The target was the ectoine/hydroxyectoine ABC transporter substrate-binding protein EhuB.

Target sequence: MPRPAHPSRRRLFSRAALLTGAALLPPLTTACSRTEPGTGAPDGDAALLDGLREQGFVRVGFAGEAPFGFQDGGTLAGEAPTLHREIFTALGVPELRPALTDFGALIPGLLAGRFDVVSAGMAITPERCAKVIFSEPEFVSPTALMVRKGNPHGLSDLKSCAEQGVAVGVLTAAVEAAYAKAAGVSPSAVKALAKQQDGLDALVAGRIDAFALTGISLRWLAKVNQAAPVEVLEPFVPELEGKPRYSPGGAVFRPGAGALRDAFNRELAGITGDPARYVRLLGRYGFTEREVPPASLRTADLCRA

Starting minibinder: MIDVDEVDEDDVTEEEFADLTLFYVYIFKELSRRQRRKLKRRLRRYARRHGIELNIGDSDDDQVPLVARYH

Co-folded model of the target and the binder:
Amino acid sequence: MPRPAHPSRRRLFSRAALLTGAALLPPLTTACSRTEPGTGAPDGDAALLDGLREQGFVRVGFAGEAPFGFQDGGTLAGEAPTLHREIFTALGVPELRPALTDFGALIPGLLAGRFDVVSAGMAITPERCAKVIFSEPEFVSPTALMVRKGNPHGLSDLKSCAEQGVAVGVLTAAVEAAYAKAAGVSPSAVKALAKQQDGLDALVAGRIDAFALTGISLRWLAKVNQAAPVEVLEPFVPELEGKPRYSPGGAVFRPGAGALRDAFNRELAGITGDPARYVRLLGRYGFTEREVPPASLRTADLCRA
Amino acid sequence: MIDVDEVDEDDVTEEEFADLTLFYVYIFKELSRRQRRKLKRRLRRYARRHGIELNIGDSDDDQVPLVARYH
């Protein structure tokens, strides 16, 4: 029973009795969630944002993967934290509290309540949508190849890797293995590697001839390893199951946090709908107008596809 | 590529896990039903032990596409 707002609490059992007598009416939770002129919403989903406002921070899980979410001199940096700090500040929650979490542990950690939002540039997929809820897209990011400088095998995409019979590196348990298979790369030619740095090292050592990942991630990896004799080729849109894959990413919330996700989306739309603002916020991380998701690219459709 | 029948289910290393995920991508449909169950059991056990999200579906016989790990 909610605590009465008036000082006559002992006499307010009649208020509870009145609500009990009127409890045959429609549920109150629907009426309380439409507008919030500073009045608290009923318990549950709508109250989550109010709780974050009261405590003054939101806990965010991130994977340490530049340029999406990483620590720069002890400061949380990257596409997702920069964007999410802007959005949560506008929602009245001025602090992000980071939790560094291996990428594969992000969704389990979110579901276990170790943090409230995943801020990691996570790809929106139907399989993940079955477990969690996403924001609308924050970006799109086509695939690219990193190769040794001079592109000695004349590669352009994964099909060219298959045609030349070259060794291709991918990250462990990542979709790029499926892209390589769909492009015709032999299983004996693919090597799964645990971290991005392992892919770069393998490329320099000649253990692989191409490293496949998102173009943004590869360009950042090359930027921070300027002495390495490598280059990133022009991006391409891979196919899987006969469909192009654009790799849209977004913020991730627990299934019970729909109202928080919707409030987040209202603020996000003001950023993704304004390419100049988008680039001012994210340009230092290699995000351009070309990474701005089209307005027609909707999470509900991505979750169904 | 590692032989699914030869991998010790309790002692899967990080490198063996990587190879098993490639096995799942490339040859899952060519495996016997027993080998498919064995592969998925090893993948799920490793993922649970290390707190890793791994989307390979609930059915032992279905191949669900892997997801993007990073962007």

All structures and binding effects described here were computed, and only experiments could confirm them.

Trial 1 made Arg69His+His71Arg in the binder's C-terminal loop. Arg69 had hydrogen-bonded to the backbone of target Thr172 and Ala194 and touched Ala174, while His71 lay against target Met122 and Ala123. Predicted affinity was lower, so the starting design remained the parent sequence. Arg71 met target Phe68 and made a backbone hydrogen bond to Arg128, but His69 only grazed the target. Losing the hydrogen bonds from position 69 probably contributed.

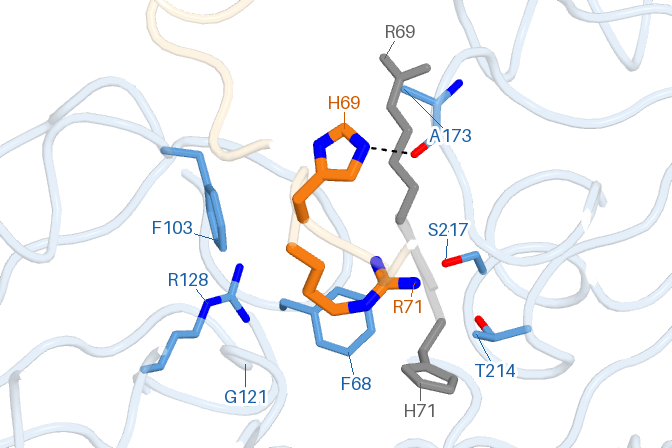
Arg69His+His71Arg near target Phe68, Phe103 and Arg128, with the old binder laid onto the new pose, old side chains gray, new ones orange and target residues blue. Only one of the repeated predictions is pictured each time, with dashes for its possible hydrogen bonds; the text counts only contacts that most of the models share.

Trial 2 put Leu22Phe+Val25Leu into the first helix. Leu22 had rested on target Val190 and Ala192, and Val25 on target Ala177, Ala178 and Lys181. The pair gave much lower predicted affinity and was dropped. The binder docked differently, with Phe22 against target Val140, Tyr246 and Pro294 and Leu25 against Arg290, suggesting that the original site could not accommodate both larger side chains.

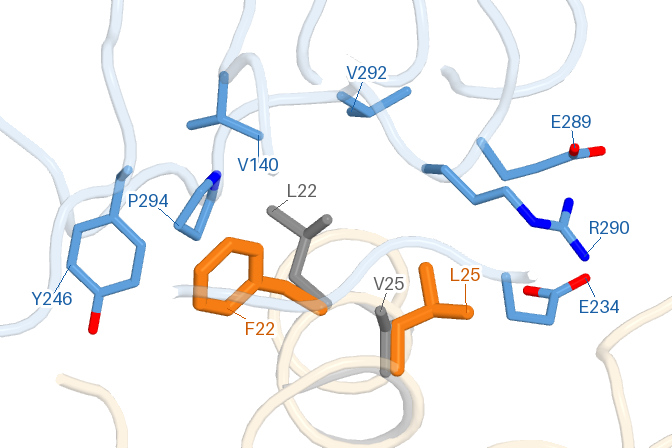
Leu22Phe+Val25Leu near target Val140, Tyr246 and Arg290, with the old binder laid onto the new pose.

Trial 3 combined Asn55Gln+His71Arg, at loop residues that had touched target Glu127 and the Met122–Ala123 pair, respectively. Predicted affinity came out far lower, and the parent sequence stayed. The variant could not be placed reliably, so no contacts explained the loss.

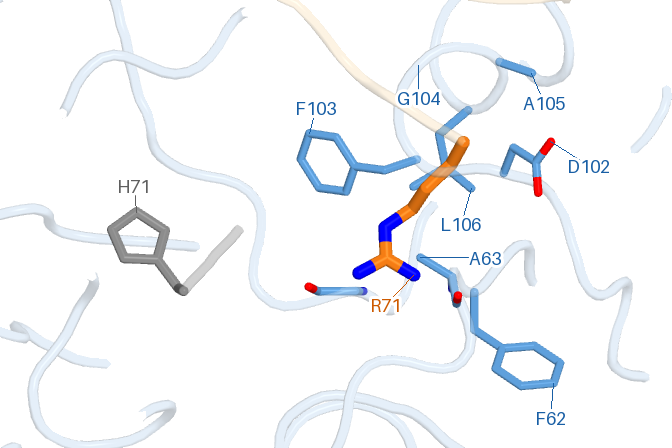
His71Arg near target Asp102, Phe103 and Ala120, with the variant laid onto the earlier pose.

Trial 4 introduced Leu22Ile+Arg42Leu+Arg69Lys. Leu22 had contacted target Val190 and Ala192, Arg42 in the second helix had no stable partner, and Arg69 bonded to target Thr172 and Ala194. With higher predicted affinity, this became the parent sequence. Ile22 kept the same partners and Leu42 stayed off the interface, while Lys69 retained the Thr172 bond and lay along target Leu171 and Ala174. Binder Ala18, Thr21 and Tyr70 gained contacts with target Ala192, Thr172 and Gln196, respectively. A closer overall fit may have helped, though no single mutation could be credited.

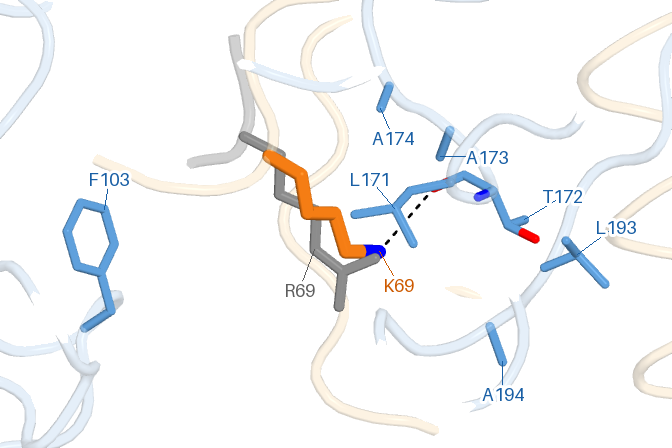
Arg69Lys beside target Leu171, Thr172 and Ala174.

Trial 5 tested Ala18Ser+Ile22Met+Lys69Glu. Ala18 and Ile22 had shared target Ala192, and Lys69 bonded to the backbone of target Thr172. Predicted affinity was much lower, and the mutations were discarded. No dependable binding mode emerged. Glutamate cannot donate a side-chain hydrogen bond to a backbone carbonyl, which was one possible cause.

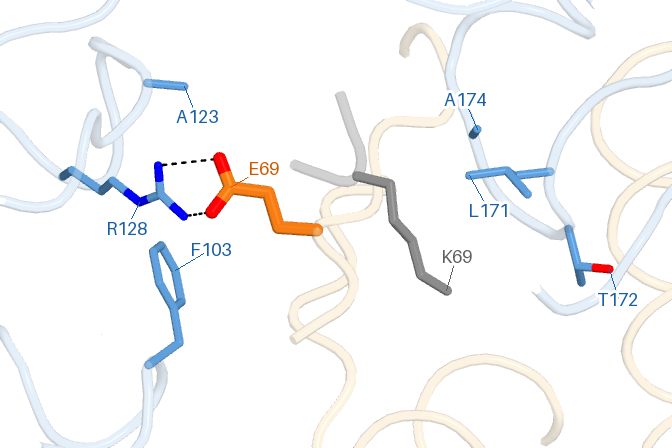
Lys69Glu near target Arg128, Leu171 and Thr172.

Trial 6 made Ala18Ile+Val25Gln+His71Phe. Ala18 had touched target Ala192, Val25 sat on the target helix around Lys181, and His71 contacted target Phe68 and Gly121 through Ala123. This variant was set aside with far lower predicted affinity. Its placement was uncertain, though a polar glutamine may have been ill suited to the alanine-rich helix surface.

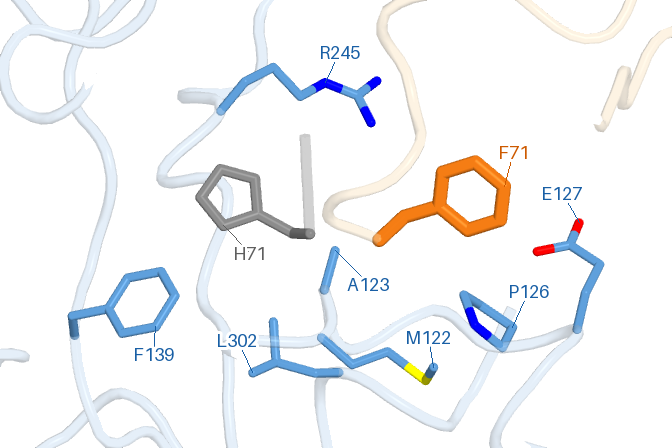
His71Phe near target Met122, Ala123 and Phe139, with the variant laid onto the earlier pose.

Trial 7 brought together Thr21Ser+Ile22Leu+Val67Asp+His71Arg. Thr21 had rested on target Thr172 and Ala173, and Ile22 on target Val190 and Ala192. Val67 and His71 had paired their backbones with target Val175 and Ala123, respectively. Predicted affinity was higher, and all four mutations were carried forward. Ser21 hydrogen-bonded to the target Ala173 backbone, Leu22 kept its position's partners, Asp67 leaned on target Val175, and Arg71 reached target Phe68 and Arg128. Binder Ala68 gained a backbone bond with target Ala173 and Pro65 met target Leu240, although binder Ala18, Tyr26 and Leu66 each lost a contact. Since His71Arg had also appeared in two losses, any benefit from it probably depended on the accompanying mutations.

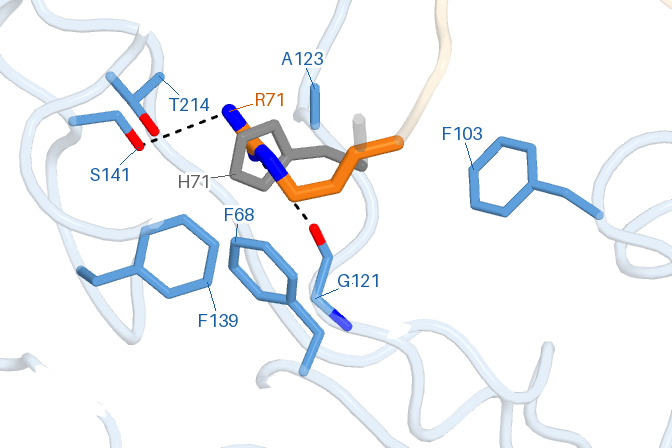
His71Arg among target Phe68, Phe103, Gly121 and Ala123.

Trial 8, Phe23Leu+Gln63Ser, changed a helix residue and a loop residue that had no lasting target contact. The result was higher predicted affinity and a new parent sequence. Leu23 remained off the interface and Ser63 only brushed target Glu241. Binder Glu14 now touched target Ala194 and Asp67 bonded to the target Val175 backbone, so the effect may have been indirect.

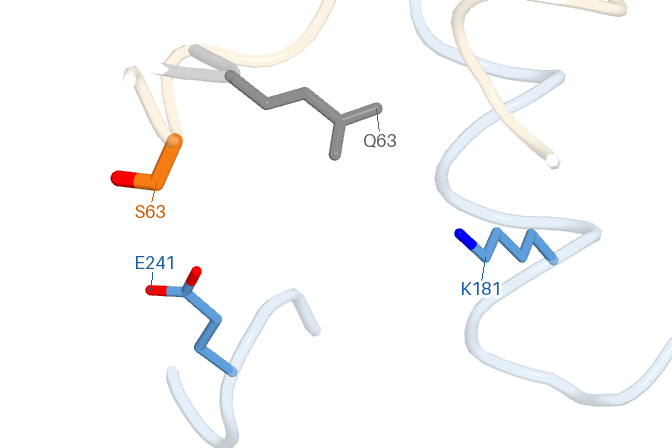
Gln63Ser with target Lys181 and Glu241.

Trial 9 applied Glu53Asp+Asp67Glu+Arg71His. Glu53 had formed a salt bridge with target Arg128, and Asp67 bonded to target Val175. Arg71 had a salt bridge to target Glu65 and hydrogen bonds to Ala120 and Arg128. Predicted affinity was much lower, leaving the parent sequence unchanged. Asp53 kept its bridge and Glu67 traded its hydrogen bond for a bridge to target Arg245, but His71 held only target Phe68. The shorter, mostly neutral histidine probably could not replace arginine's polar network.

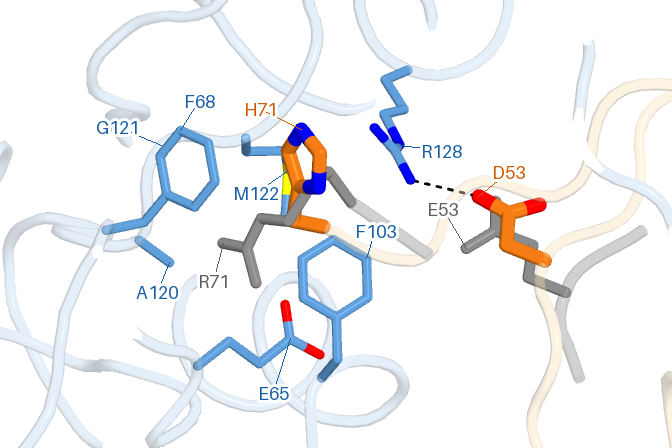
Arg71His+Glu53Asp near target Glu65, Phe68 and Arg128.

Trial 10 made Phe17Ala+Ser21Asn in the first helix, where Phe17 had covered target Thr172 and Ala173 and Ser21 bonded to Ala173. Far lower predicted affinity ruled the pair out. The complex could not be modelled with confidence, but removing the ring and enlarging its neighbor plausibly spoiled the fit against this target loop.

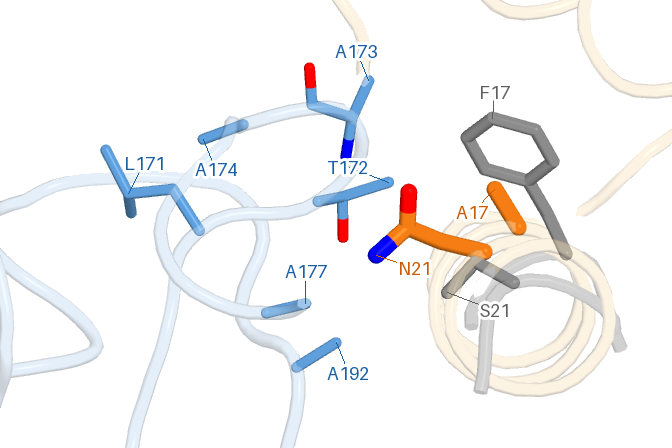
Phe17Ala+Ser21Asn beside target Thr172, Ala173 and Ala174.

Trial 11 tested Glu14Ala+Val25Met+Pro65Asn. Glu14 had touched target Ala194, Val25 target Ala177 and Lys181, and Pro65 target Leu240. Predicted affinity was again much lower, and nothing was kept. No reliable pose was found. Every larger replacement for Val25 had accompanied a large loss, hinting at limited room, though none was tested alone.

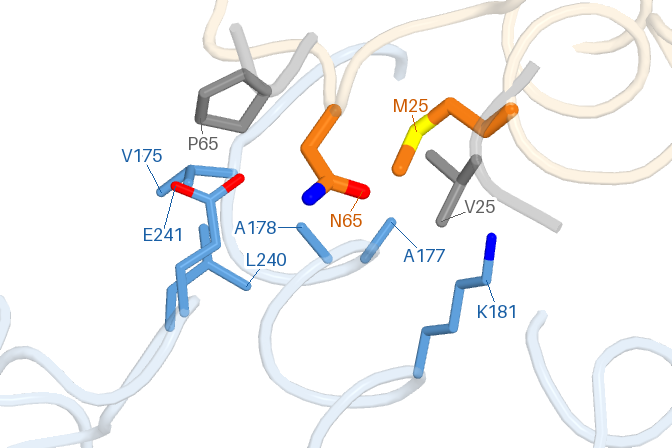
Val25Met+Pro65Asn near target Ala177, Lys181 and Leu240.

Trial 12 introduced Lys38Arg+Asn55Gln+Lys69His. Lys38 and Asn55 had no consistent target partners, and Lys69 by now only skimmed target Thr125 and Arg128. The variant had higher predicted affinity and replaced the parent sequence. Arg38 and Gln55 made no stable contacts, whereas His69 settled on target Leu171 and Ala174 and bonded to the Thr172 backbone. Binder Tyr70 reached target Arg128, Arg71 added a bond to target Gly121, and Glu53 no longer sat near the like-charged target Glu127, while binder Ser21 lost its hydrogen bond and Glu14 its contact. Re-anchoring position 69 may have helped. Histidine had not anchored there in trial 1, so the surrounding sequence seemed to matter.

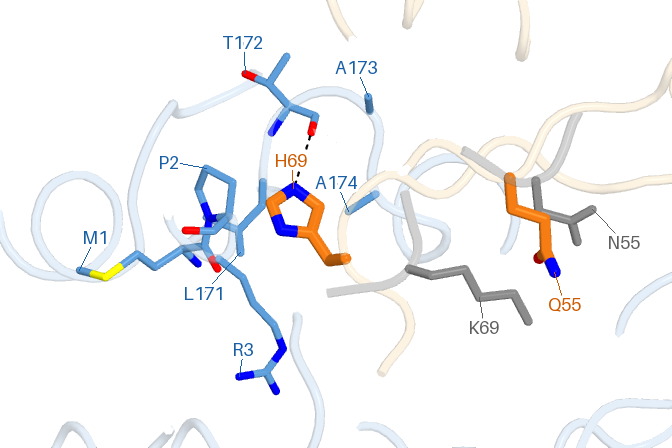
Lys69His+Asn55Gln with target Leu171, Thr172 and Ala174.

Trial 13 made Ala68Phe+His69Trp+Arg71Phe. Ala68 had paired with the target Ala173 backbone, His69 bonded to target Thr172, and Arg71 held its network around target Glu65. Predicted affinity ended up far lower, and the set was rejected. The pose shifted, with Phe68 of the binder keeping its backbone bond but Trp69 moving to target Ala123, Thr125 and Arg128. Phe71 touched only target Phe68. Aromatic bulk apparently did not make up for the lost polar interactions.

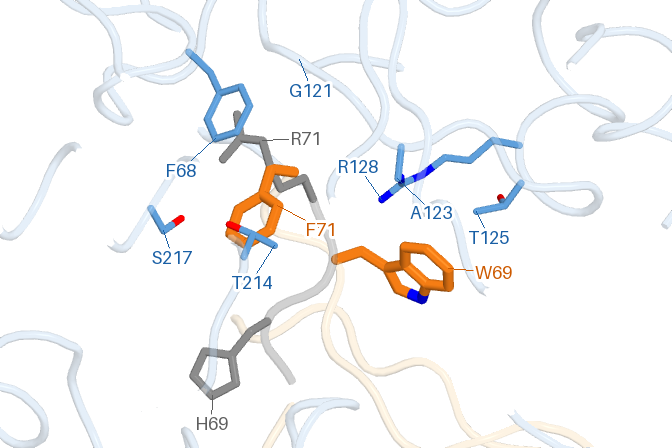
Arg71Phe+His69Trp near target Phe68, Ala123 and Arg128.

Trial 14, Pro65Thr+Leu66Ile+Asp67Ser, altered a stretch that had lain on target Ala173, Val175 and Leu240, with Asp67 bonded to the Val175 backbone. The parent sequence stood, as predicted affinity was much lower. Thr65 kept target Leu240 and Ile66 paired with the Val175 backbone, but Ser67 made only glancing contact. Binder His69 also lost its contacts, which may have outweighed new hydrogen bonds from binder Ser21 and Tyr70.

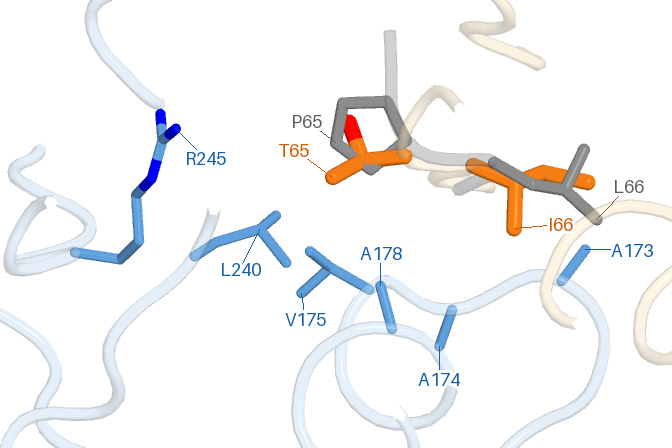
Leu66Ile+Pro65Thr beside target Ala173, Val175 and Leu240.

Trial 15 combined Leu22Ala+His50Ala+Ile52Val+Tyr70Phe. Leu22 had touched target Ala192 and Tyr70 target Arg128, while His50 and Ile52 had no persistent contacts. Predicted affinity was far lower, and the mutations were not retained. Without a trustworthy pose the cause was unclear, though trimming Leu22 may have removed useful hydrophobic contact.

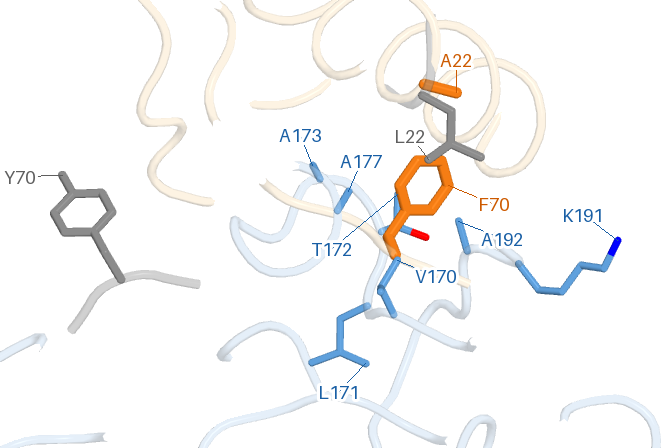
Tyr70Phe+Leu22Ala near target Leu171, Thr172 and Ala192, with the variant laid onto the earlier pose.

The best design came from trial 12 and had much higher predicted affinity than the start. It carried Thr21Ser+Phe23Leu+Lys38Arg+Arg42Leu+Asn55Gln+Gln63Ser+Val67Asp+Arg69His+His71Arg.

Final sequence: MIDVDEVDEDDVTEEEFADLSLLYVYIFKELSRRQRRRLKRLLRRYARRHGIELQIGDSDDDSVPLDAHYR

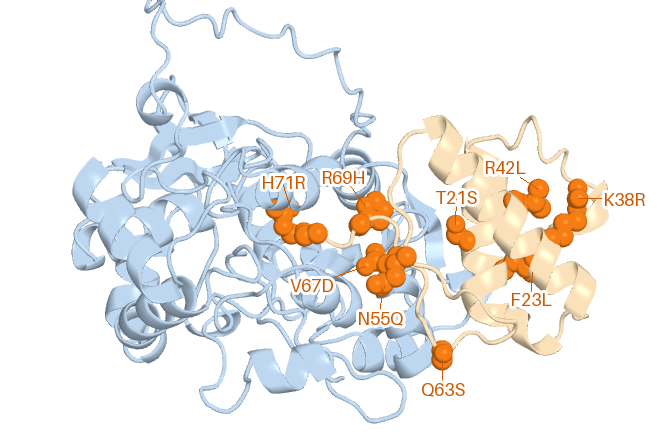
The final complex, with the target pale blue, the binder pale orange and side chains that differ from the start as orange spheres.

The predictions favored a binder that gripped the target's Leu171–Val175 segment with both its first helix and its C-terminal loop. On the helix, that meant an aromatic Phe17, a small residue at 21, leucine or isoleucine at 22, a compact Val25, and Tyr26, never varied, lying on target Lys181, Pro187 and Val190. In the loop, Pro65 through Ala68 followed the target surface, with hydrogen bonds from Asp67 and the Ala68 backbone. Position 69 suited a donor able to reach the target Thr172 backbone, and in this setting arginine at 71 linked target Glu65 to the backbone of Ala120 and Gly121. Because mutations always came in groups, these individual preferences remained inferences. The predictions disfavored combinations that enlarged position 25, cut Phe17 or Leu22 down to alanine, put an acid or tryptophan at 69, or stripped the loop's end of its polar contacts.